User: The target is the molybdopterin synthase sulfur carrier subunit from Candidatus Hadarchaeia.

Target sequence: MKIKVTFYTRLKEFTGEAQTTVELEENGTVLDLMKKLAEKYGKPFEEYVLDPNQGIKPYIKVVAKAPATGEKLKDGSSVSILLDTDAFLKGRKEVEIYPIIGGG

Starting antibody Fv, with heavy (HC) and light (LC) chains each numbered sequentially: VH: EVQLQQSGPELVKPGASVKISCKASGYTFTTYNMNWMKQSPEKSLEWIGEINPGTGETTDNQKFKAKATLTVDKSSSTAYMQLKSLTSEDSAVYYCARYDGHYWGQGTSVTVSS VL: DIVLTQSPASLAVSLGQRATISCRASESLHLEFFDLLQWYQQKPGQPPKVLIYAASILISGVPARFSGSGSGTDFSLNIHPVEEDDIAMYFCQQSRKRPLTFGGGTKLEIK

Here is the predicted structure of the unmutated complex.
Amino acid sequence: MKIKVTFYTRLKEFTGEAQTTVELEENGTVLDLMKKLAEKYGKPFEEYVLDPNQGIKPYIKVVAKAPATGEKLKDGSSVSILLDTDAFLKGRKEVEIYPIIGGG
Amino acid sequence: EVQLQQSGPELVKPGASVKISCKASGYTFTTYNMNWMKQSPEKSLEWIGEINPGTGETTDNQKFKAKATLTVDKSSSTAYMQLKSLTSEDSAVYYCARYDGHYWGQGTSVTVSS
Amino acid sequence: DIVLTQSPASLAVSLGQRATISCRASESLHLEFFDLLQWYQQKPGQPPKVLIYAASILISGVPARFSGSGSGTDFSLNIHPVEEDDIAMYFCQQSRKRPLTFGGGTKLEIK
């Protein structure tokens, strides 16, 4: 499956671009996505988004646009979904990645 | 699956100390700060502080700085909170929670009885 | 400290209707791209469960009948349609500044 990824703030400095497309297996997770991006953009990106144990750093937020299965839109409006590290990306077409530092 | 398992209920006398444990499993313990909250029977939640399990560094709510001490044991993936000089105002349910707020312990009831 | 004021303190709604809970902050919760206000649900005898991150971002696995809105200092949690499973206390919580602070809570009942 193909996922469009949009980078915000400091992430664009490591990637040199605002957006990319990543191919994942149908059972690919948010963590799998981040590892593919780290492979693509190299060590500076990897060290910014992954800890030494290859977990996603807590200040990195991965947000998807609805709908996915079970995420009904009540009035036709879009819903943004915060995805956990183990969340499957099946049924998603695009995600946004934000570094949120300081506030928690 | 991620779990935060807290130690059991405490019934203690005024002036005593208690140490509440929070054992983490199902994720890399050092990745997320551990938060501690107090919930009194008639009150909202209060944030006591947080601890970085990798460094042991804490950020404490000034209100609780003299009351609560936060520690971790990395080898057992366990966070601790010690409450000292207990009074009836300390009677509450205490929670540990992962920094992202997605996982909370089941709560530890502390009852301070004269 | 940032004070969060919730209203109402309690409400009763019929099944299938809309419930709206307000949270007002004593200062702006805005940081960069987000307003750092979370919404929690707490059922009796259970720990709190996060529903909404950063005012309007739904936590994965939470039903879409929960939605959050607002910015700056004024925020709302909306539940539509209300179901029996939604009987709980609801808290807002800010992460803009330490110490982290919570609203006083709103009790939701089915009438």
């Amino acid at each position: 499956m193909k996922i469009k990824v949009t980078f915000y703030t400091r992430l664009k400095e490591f990637t040199g671009e605002a957006q990319t497309t990543v191919e994942l297996e149908e059972n690919g997770t948010v963590l799998d996505l981040m590892k593919k991006l780290a492979e693509k953009y190299g060590k500076p990106f990897e060290e910014y988004v992954l800890d030494p144990n290859q977990g996603i750093k807590p200040y990195i937020k991965v947000v998807a646009k609805a709908p996915a299965t079970g995420e009904k839109l009540k009035d036709g409006s879009s819903v943004s979904i915060l995805l956990d590290t183990d969340a499957f990306l099946k049924g998603r077409k695009e995600v946004e990645i934000y570094p949120i530092i300081g506030g928690g | 699956e991620v779990q935060l398992q807290q130690s059991g209920p405490e019934l203690v006398k005024p002036g005593a100390s208690v140490k509440i444990s929070c054992k983490a499993s199902g994720y890399t313990f050092t990745t997320y700060n551990m938060n501690w909250m107090k919930q009194s029977p008639e009150k909202s939640l209060e944030w006591i502080g947080e601890i970085n399990p990798g460094t042991g560094e804490t950020t404490d709510n000034q209100k609780f700085k003299a009351k609560a001490t936060l520690t971790v044991d990395k080898s057992s993936s366990t966070a601790y909170m010690q409450l000292k000089s207990l009074t009836s105002e300390d009677s509450a349910v205490y929670y540990c929670a992962r920094y992202d707020g997605h996982y909370w312990g089941q709560g530890t009831s502390v009852t301070v009885s004269s | 400290d940032i004070v969060l004021t919730q209203s109402p303190a309690s409400l009763a709604v019929s099944l299938g209707q809309r419930a709206t809970i307000s949270c007002r902050a004593s200062e702006s919760l805005h940081l960069e791209f987000f307003d750092l206000l979370q919404w929690y649900q707490q059922k009796p005898g259970q720990p709190p469960k996060v529903l909404i991150y950063a005012a309007s971002i739904l936590i994965s696995g939470v039903p879409a009948r929960f939605s959050g809105s607002g910015s700056g200092t004024d925020f709302s949690l909306n539940i539509h349609p209300v179901e029996e499973d939604d009987i709980a206390m609801y808290f807002c919580q800010q992460s803009r500044k330490r110490p982290l602070t919570f609203g006083g809570g709103t009790k939701l009942e089915i009438k």

Advisor: Every structure and outcome here comes from comparing computed predictions, not from measurement.

User: Is Y to N at LC position 53 likely to strengthen binding?

Advisor: No, it is predicted to weaken it greatly. This framework tyrosine rests against target K61, L82 and I100. With asparagine, no reliable binding arrangement emerges, perhaps because a small polar group cannot cover that largely nonpolar surface.

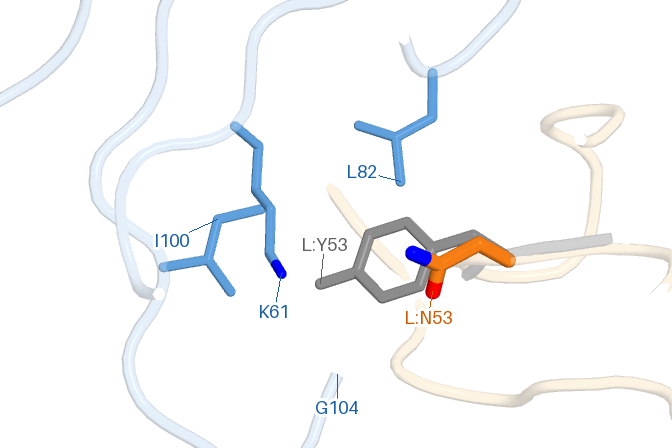
Y (gray) to N (orange) at LC position 53, with target K61, L82, I100 and G104 in blue. The close-ups each come from a single predicted structure, whose polar contacts are dashed; some don't hold up in repeat predictions, and the text doesn't count them.

User: Good or bad for binding: F to H at LC position 34, with R to F at LC position 98?

Advisor: Good, by prediction, and both carry forward. In CDR-L1, H34 keeps the contacts with target Y98 and I100. In CDR-L3, F98 lies against target G103 and G104, where arginine only brushed G102 and G103. LC S95 and R96 gain backbone hydrogen bonds to target G103, although LC F33 loses target Y98. A better hold on the target's glycine tail may explain the gain, but neither substitution is isolated.

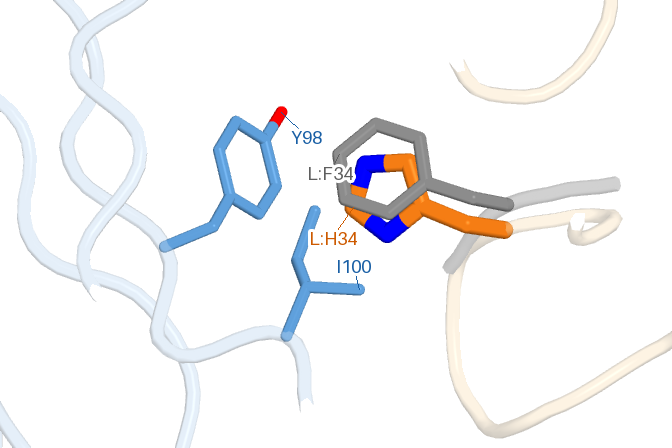
F to H at LC position 34, beside target Y98 and I100.

User: Does affinity improve with T to L at HC position 31 and K to Q at LC position 97?

Advisor: No, predicted affinity drops sharply. HC T31 in CDR-H1 hydrogen-bonds to target D51 and touches P58; leucine, lacking a hydroxyl, merely grazes D51. LC position 97 stays peripheral, but neighboring R96 loses its bond to target G103. Either substitution could be responsible.

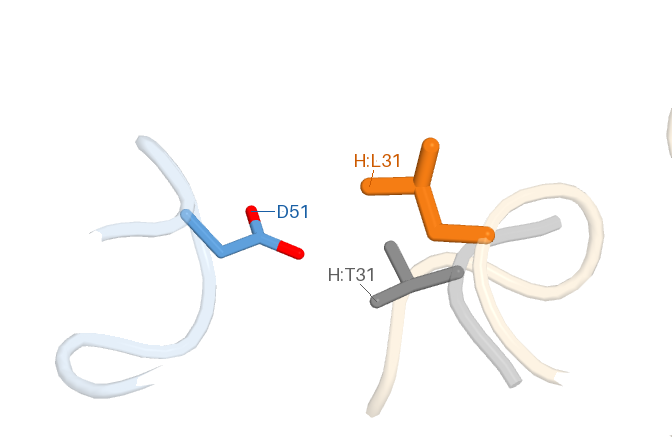
T to L at HC position 31, near target D51, with the old binder overlaid on the new pose.

User: What would you anticipate from Y to L at HC position 32?

Advisor: A large decline in predicted binding. Leucine still meets target P58, but HC T31 loses its hold on target D51 and P58. The ring may help position this part of CDR-H1.

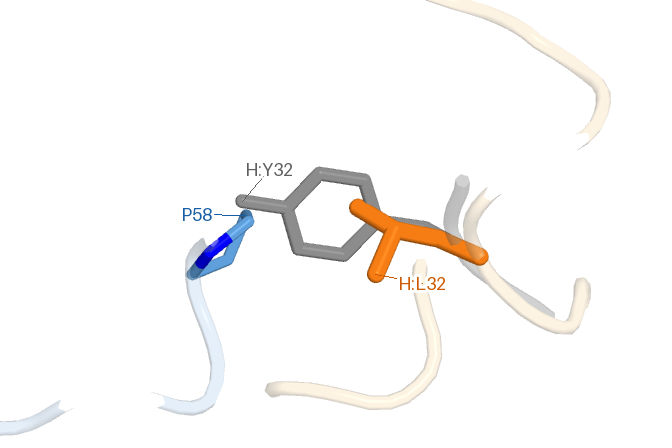
Y to L at HC position 32, near target P58, with the old binder overlaid on the new pose.

User: Is I to F at LC position 59 likely to strengthen binding?

Advisor: No, much weaker binding is expected. This CDR-L2 isoleucine sits against target L82, and the candidate cannot be placed with confidence, leaving no new contacts to explain why.

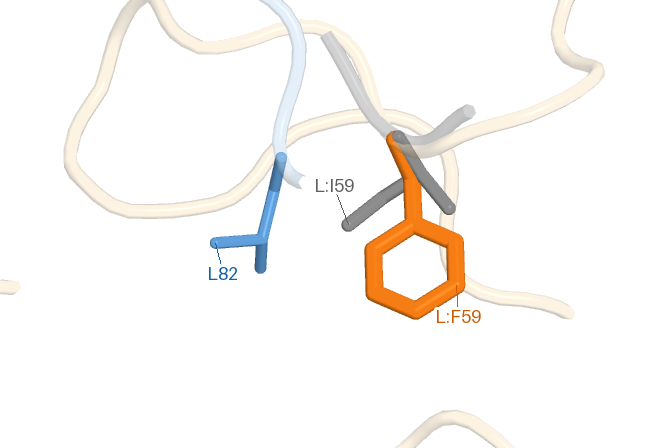
I to F at LC position 59, overlaid on the earlier pose beside target L82.

User: Good or bad: H to K at LC position 34, with K to R at LC position 97?

Advisor: Bad for modelled binding. LC K34 still reaches target Y98 and I100, and LC R97 hardly engages. HC T30 gains a hydrogen bond to target N53 and LC F33 regains target Y98, while LC L58 loses target I81. These mixed changes offer no clear cause.

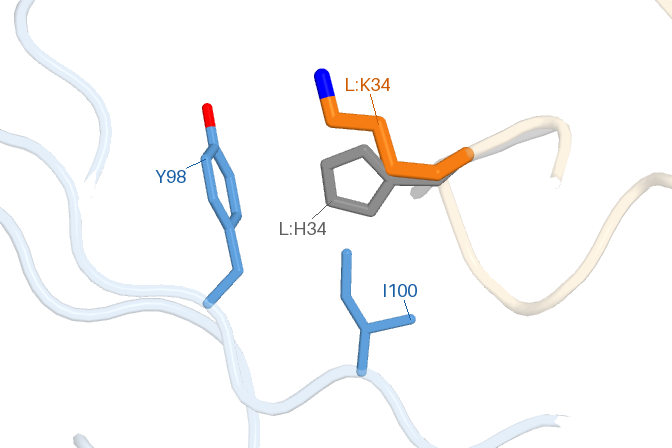
H to K at LC position 34, beside target Y98 and I100.

User: Does S to N at LC position 60 improve affinity?

Advisor: Yes, predicted affinity improves, making this the best design so far. Asparagine keeps serine's backbone hydrogen bond to target L82, adds packing against I81 and L83, and hydrogen-bonds to R92. Its longer amide side chain seems to reach partners that serine cannot.

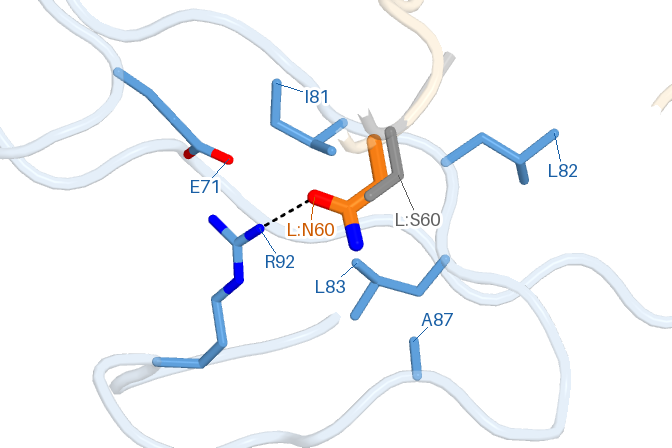
S to N at LC position 60, among target I81, L82, L83 and R92.

User: What would you expect from Y to F at HC position 103, with I to V at LC position 57?

Advisor: A steep decline in computed binding. HC position 103, in CDR-H3, loses its faint contact with target D84. LC V57 still touches target V63, S80, I81 and L82, but the binder shifts. Valine may fill that patch less well, though the two effects cannot be separated.

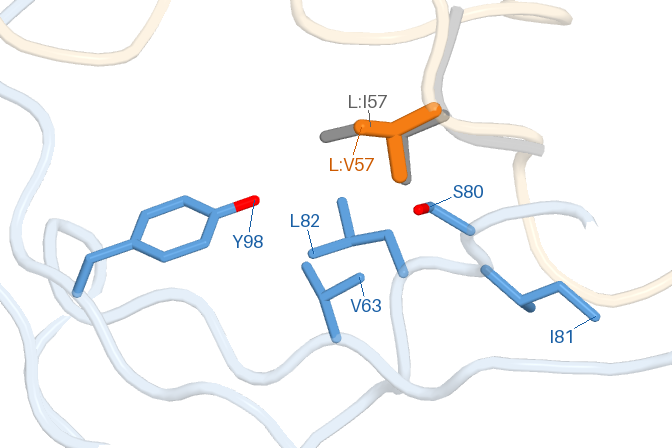
I to V at LC position 57, against target V63, S80, I81 and L82.

User: Is L to I at LC position 31, with L to F at LC position 58, likely to strengthen binding?

Advisor: No, the prediction is weaker binding. LC position 31 stays marginal, near target I101. LC F58 keeps the backbone bonds to target S80 and L82 and the packing on I81, and adds V79. HC T31 also gains packing against target D51. The added contacts leave the decline unexplained.

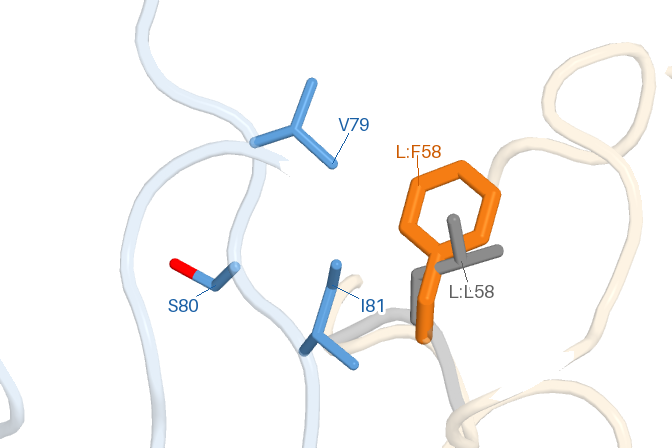
L to F at LC position 58, beside target V79, S80 and I81.

User: Good or bad: L to W at LC position 58?

Advisor: Very bad for predicted binding. Tryptophan keeps leucine's contacts and adds target L73 and V79, but LC I59 loses its packing on target L82, and LC N60 on target I81. The bulky ring may gain its contacts at its neighbors' expense.

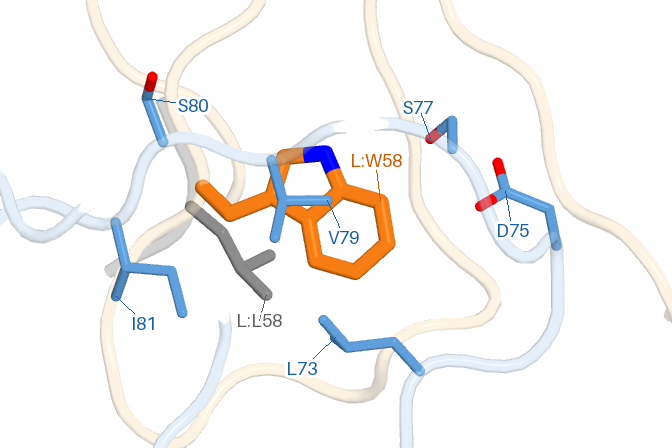
L to W at LC position 58, near target L73, V79, S80 and I81.

User: Does affinity improve with L to I at LC position 31 and R to Y at LC position 96?

Advisor: No, computed affinity drops. LC Y96 preserves the backbone bond to target G103, while LC I31 skims target I101 and no longer G102. So little changes that the cause is unclear.

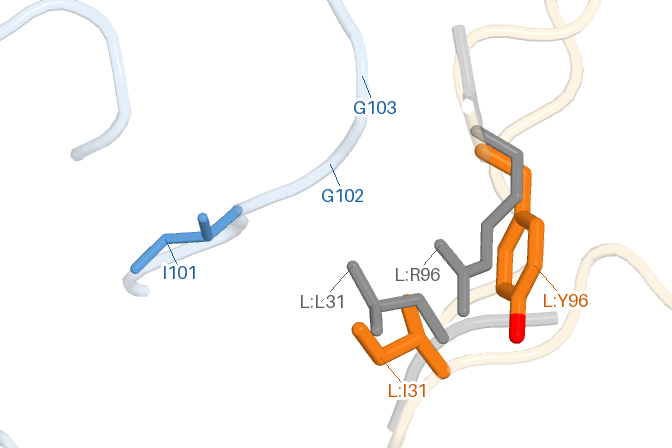
R to Y at LC position 96 and L to I at LC position 31, near target I101, G102 and G103.

User: What would you anticipate from Y to L at HC position 32, with I to A at LC position 59?

Advisor: A large predicted decline, with no dependable pose. The original residues touch target P58 and L82, respectively. The HC substitution is already damaging alone, so alanine's share is unknown.

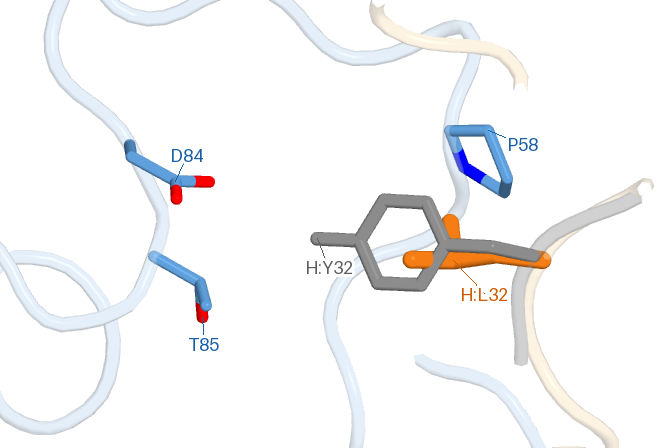
Y to L at HC position 32, overlaid on the earlier pose near target P58, D84 and T85.

User: Is I to Y at LC position 59, with S to N at LC position 95, likely to strengthen binding?

Advisor: No, it is expected to weaken it. LC Y59 still meets target L82, and LC N95 keeps its backbone bond to target G103 while adding packing and another hydrogen bond there. The contacts do not explain the loss, though phenylalanine also fares poorly at LC position 59.

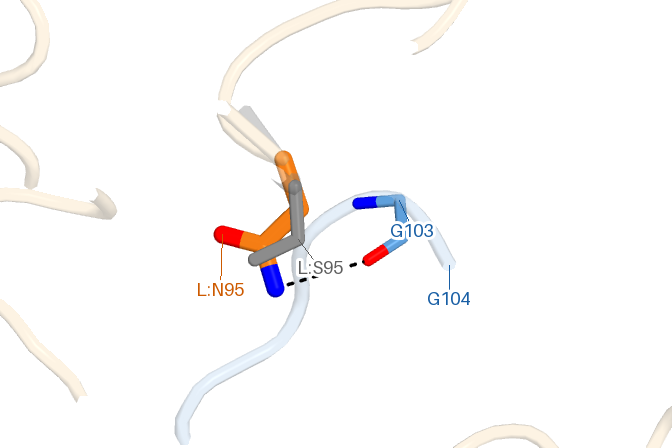
S to N at LC position 95, beside target G103 and G104.

User: Good or bad: F to L at LC position 33?

Advisor: Good for predicted binding, and it carries forward. In the best design so far, this CDR-L1 phenylalanine rests only on target T9; leucine reaches Y8, T9 and Y98. A smaller, more adaptable hydrophobic side chain may settle better against the two tyrosines.

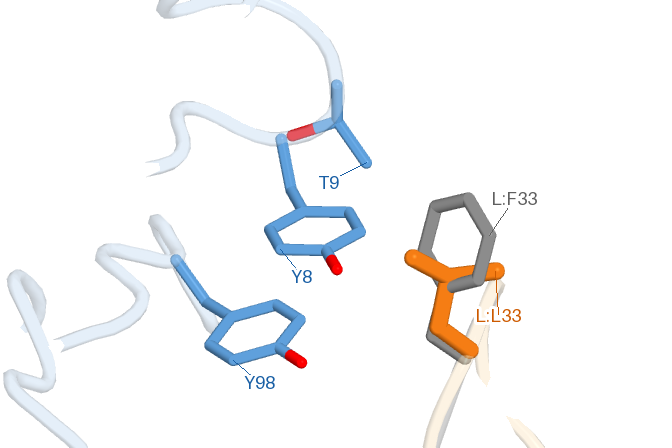
F to L at LC position 33, against target Y8, T9 and Y98.

User: Does F to T at LC position 98 improve affinity?

Advisor: No, predicted affinity is about steady, so phenylalanine stays. Threonine keeps target G103 but loses G104, which LC L100 picks up, possibly compensating.

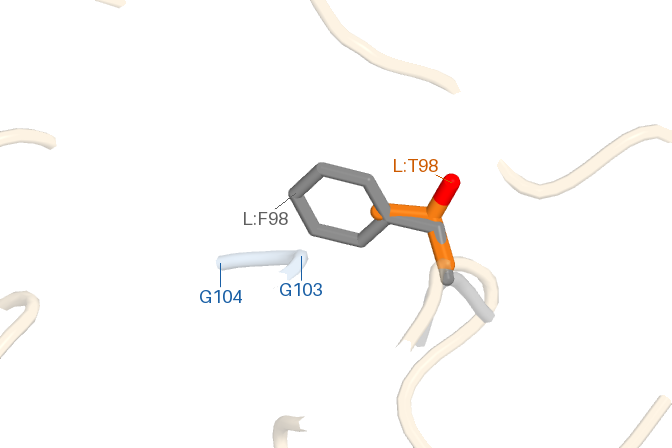
F to T at LC position 98, beside target G103 and G104.

User: What would you expect from F to E at LC position 98?

Advisor: Essentially no change in modelled binding, and phenylalanine again stays. Glutamate also touches only target G103, suggesting that the ring and its contact with target G104 are dispensable.

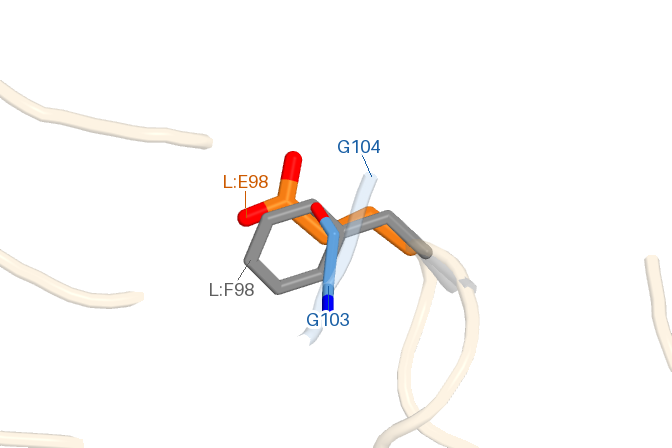
F to E at LC position 98, beside target G103 and G104.

User: Is Y to V at HC position 32 likely to strengthen binding?

Advisor: No, weaker binding is predicted. Valine maintains contact with target P58, but HC T31 loses its own. As with leucine, this suggests that tyrosine supports its neighbor.

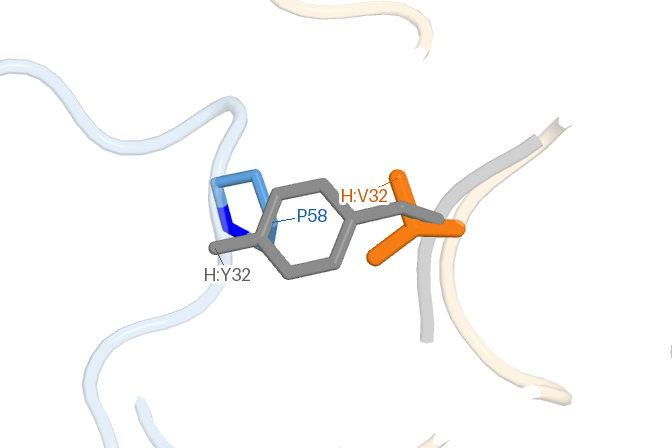
Y to V at HC position 32, near target P58, with the old binder overlaid on the new pose.

User: Good or bad: I to R at LC position 57?

Advisor: Very bad, by prediction, and no convincing complex forms. Isoleucine nestles against target V63, S80, I81 and L82, a mostly hydrophobic patch that probably suits a long, charged side chain poorly.

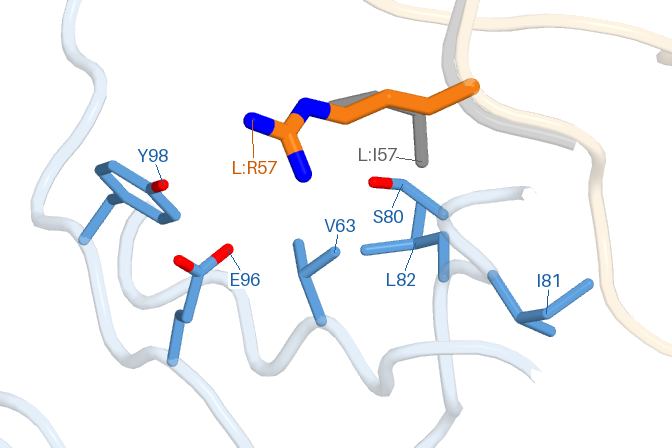
I to R at LC position 57, overlaid on the earlier pose near target V63, S80, I81 and L82.

User: Which design is best overall?

Advisor: The candidate combining four LC substitutions: F to L at position 33, F to H at 34, S to N at 60 and R to F at 98. Its predicted binding is far better than the starting design's, with a confidently modelled interface.

Final sequence: VH: EVQLQQSGPELVKPGASVKISCKASGYTFTTYNMNWMKQSPEKSLEWIGEINPGTGETTDNQKFKAKATLTVDKSSSTAYMQLKSLTSEDSAVYYCARYDGHYWGQGTSVTVSS VL: DIVLTQSPASLAVSLGQRATISCRASESLHLELHDLLQWYQQKPGQPPKVLIYAASILINGVPARFSGSGSGTDFSLNIHPVEEDDIAMYFCQQSRKFPLTFGGGTKLEIK

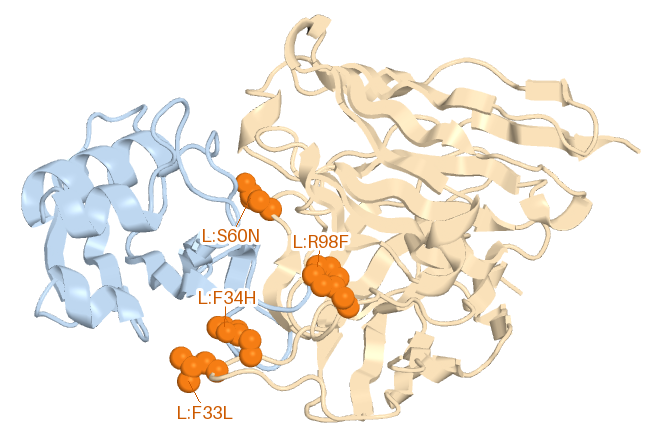
The final complex, with the target pale blue, the binder pale orange and the substituted side chains as orange spheres.

User: What does this target want from a binder?

Advisor: The predictions favor a CDR-L2 that pairs with the target strand from S80 to L82, through backbone bonds from LC positions 58 and 60. They favor aliphatic side chains at LC I57, L58 and I59, framework Y53 alongside, and asparagine at LC 60 to reach target R92.

Around target Y8, T9, Y98 and I100, they favor leucine at LC 33 and accept histidine at LC 34. The backbones of LC S95 and R96 hold target G103, while LC 98 tolerates aromatic, polar or acidic side chains. At target P58, they favor keeping HC Y32, with HC T31 and Y99 also in contact.

They argue against aromatic bulk at LC 58 or 59, arginine at LC 57, and smaller replacements for the tyrosines at LC 53 and HC 32. Extra contacts alone do not ensure better predicted binding, especially when neighboring residues lose theirs.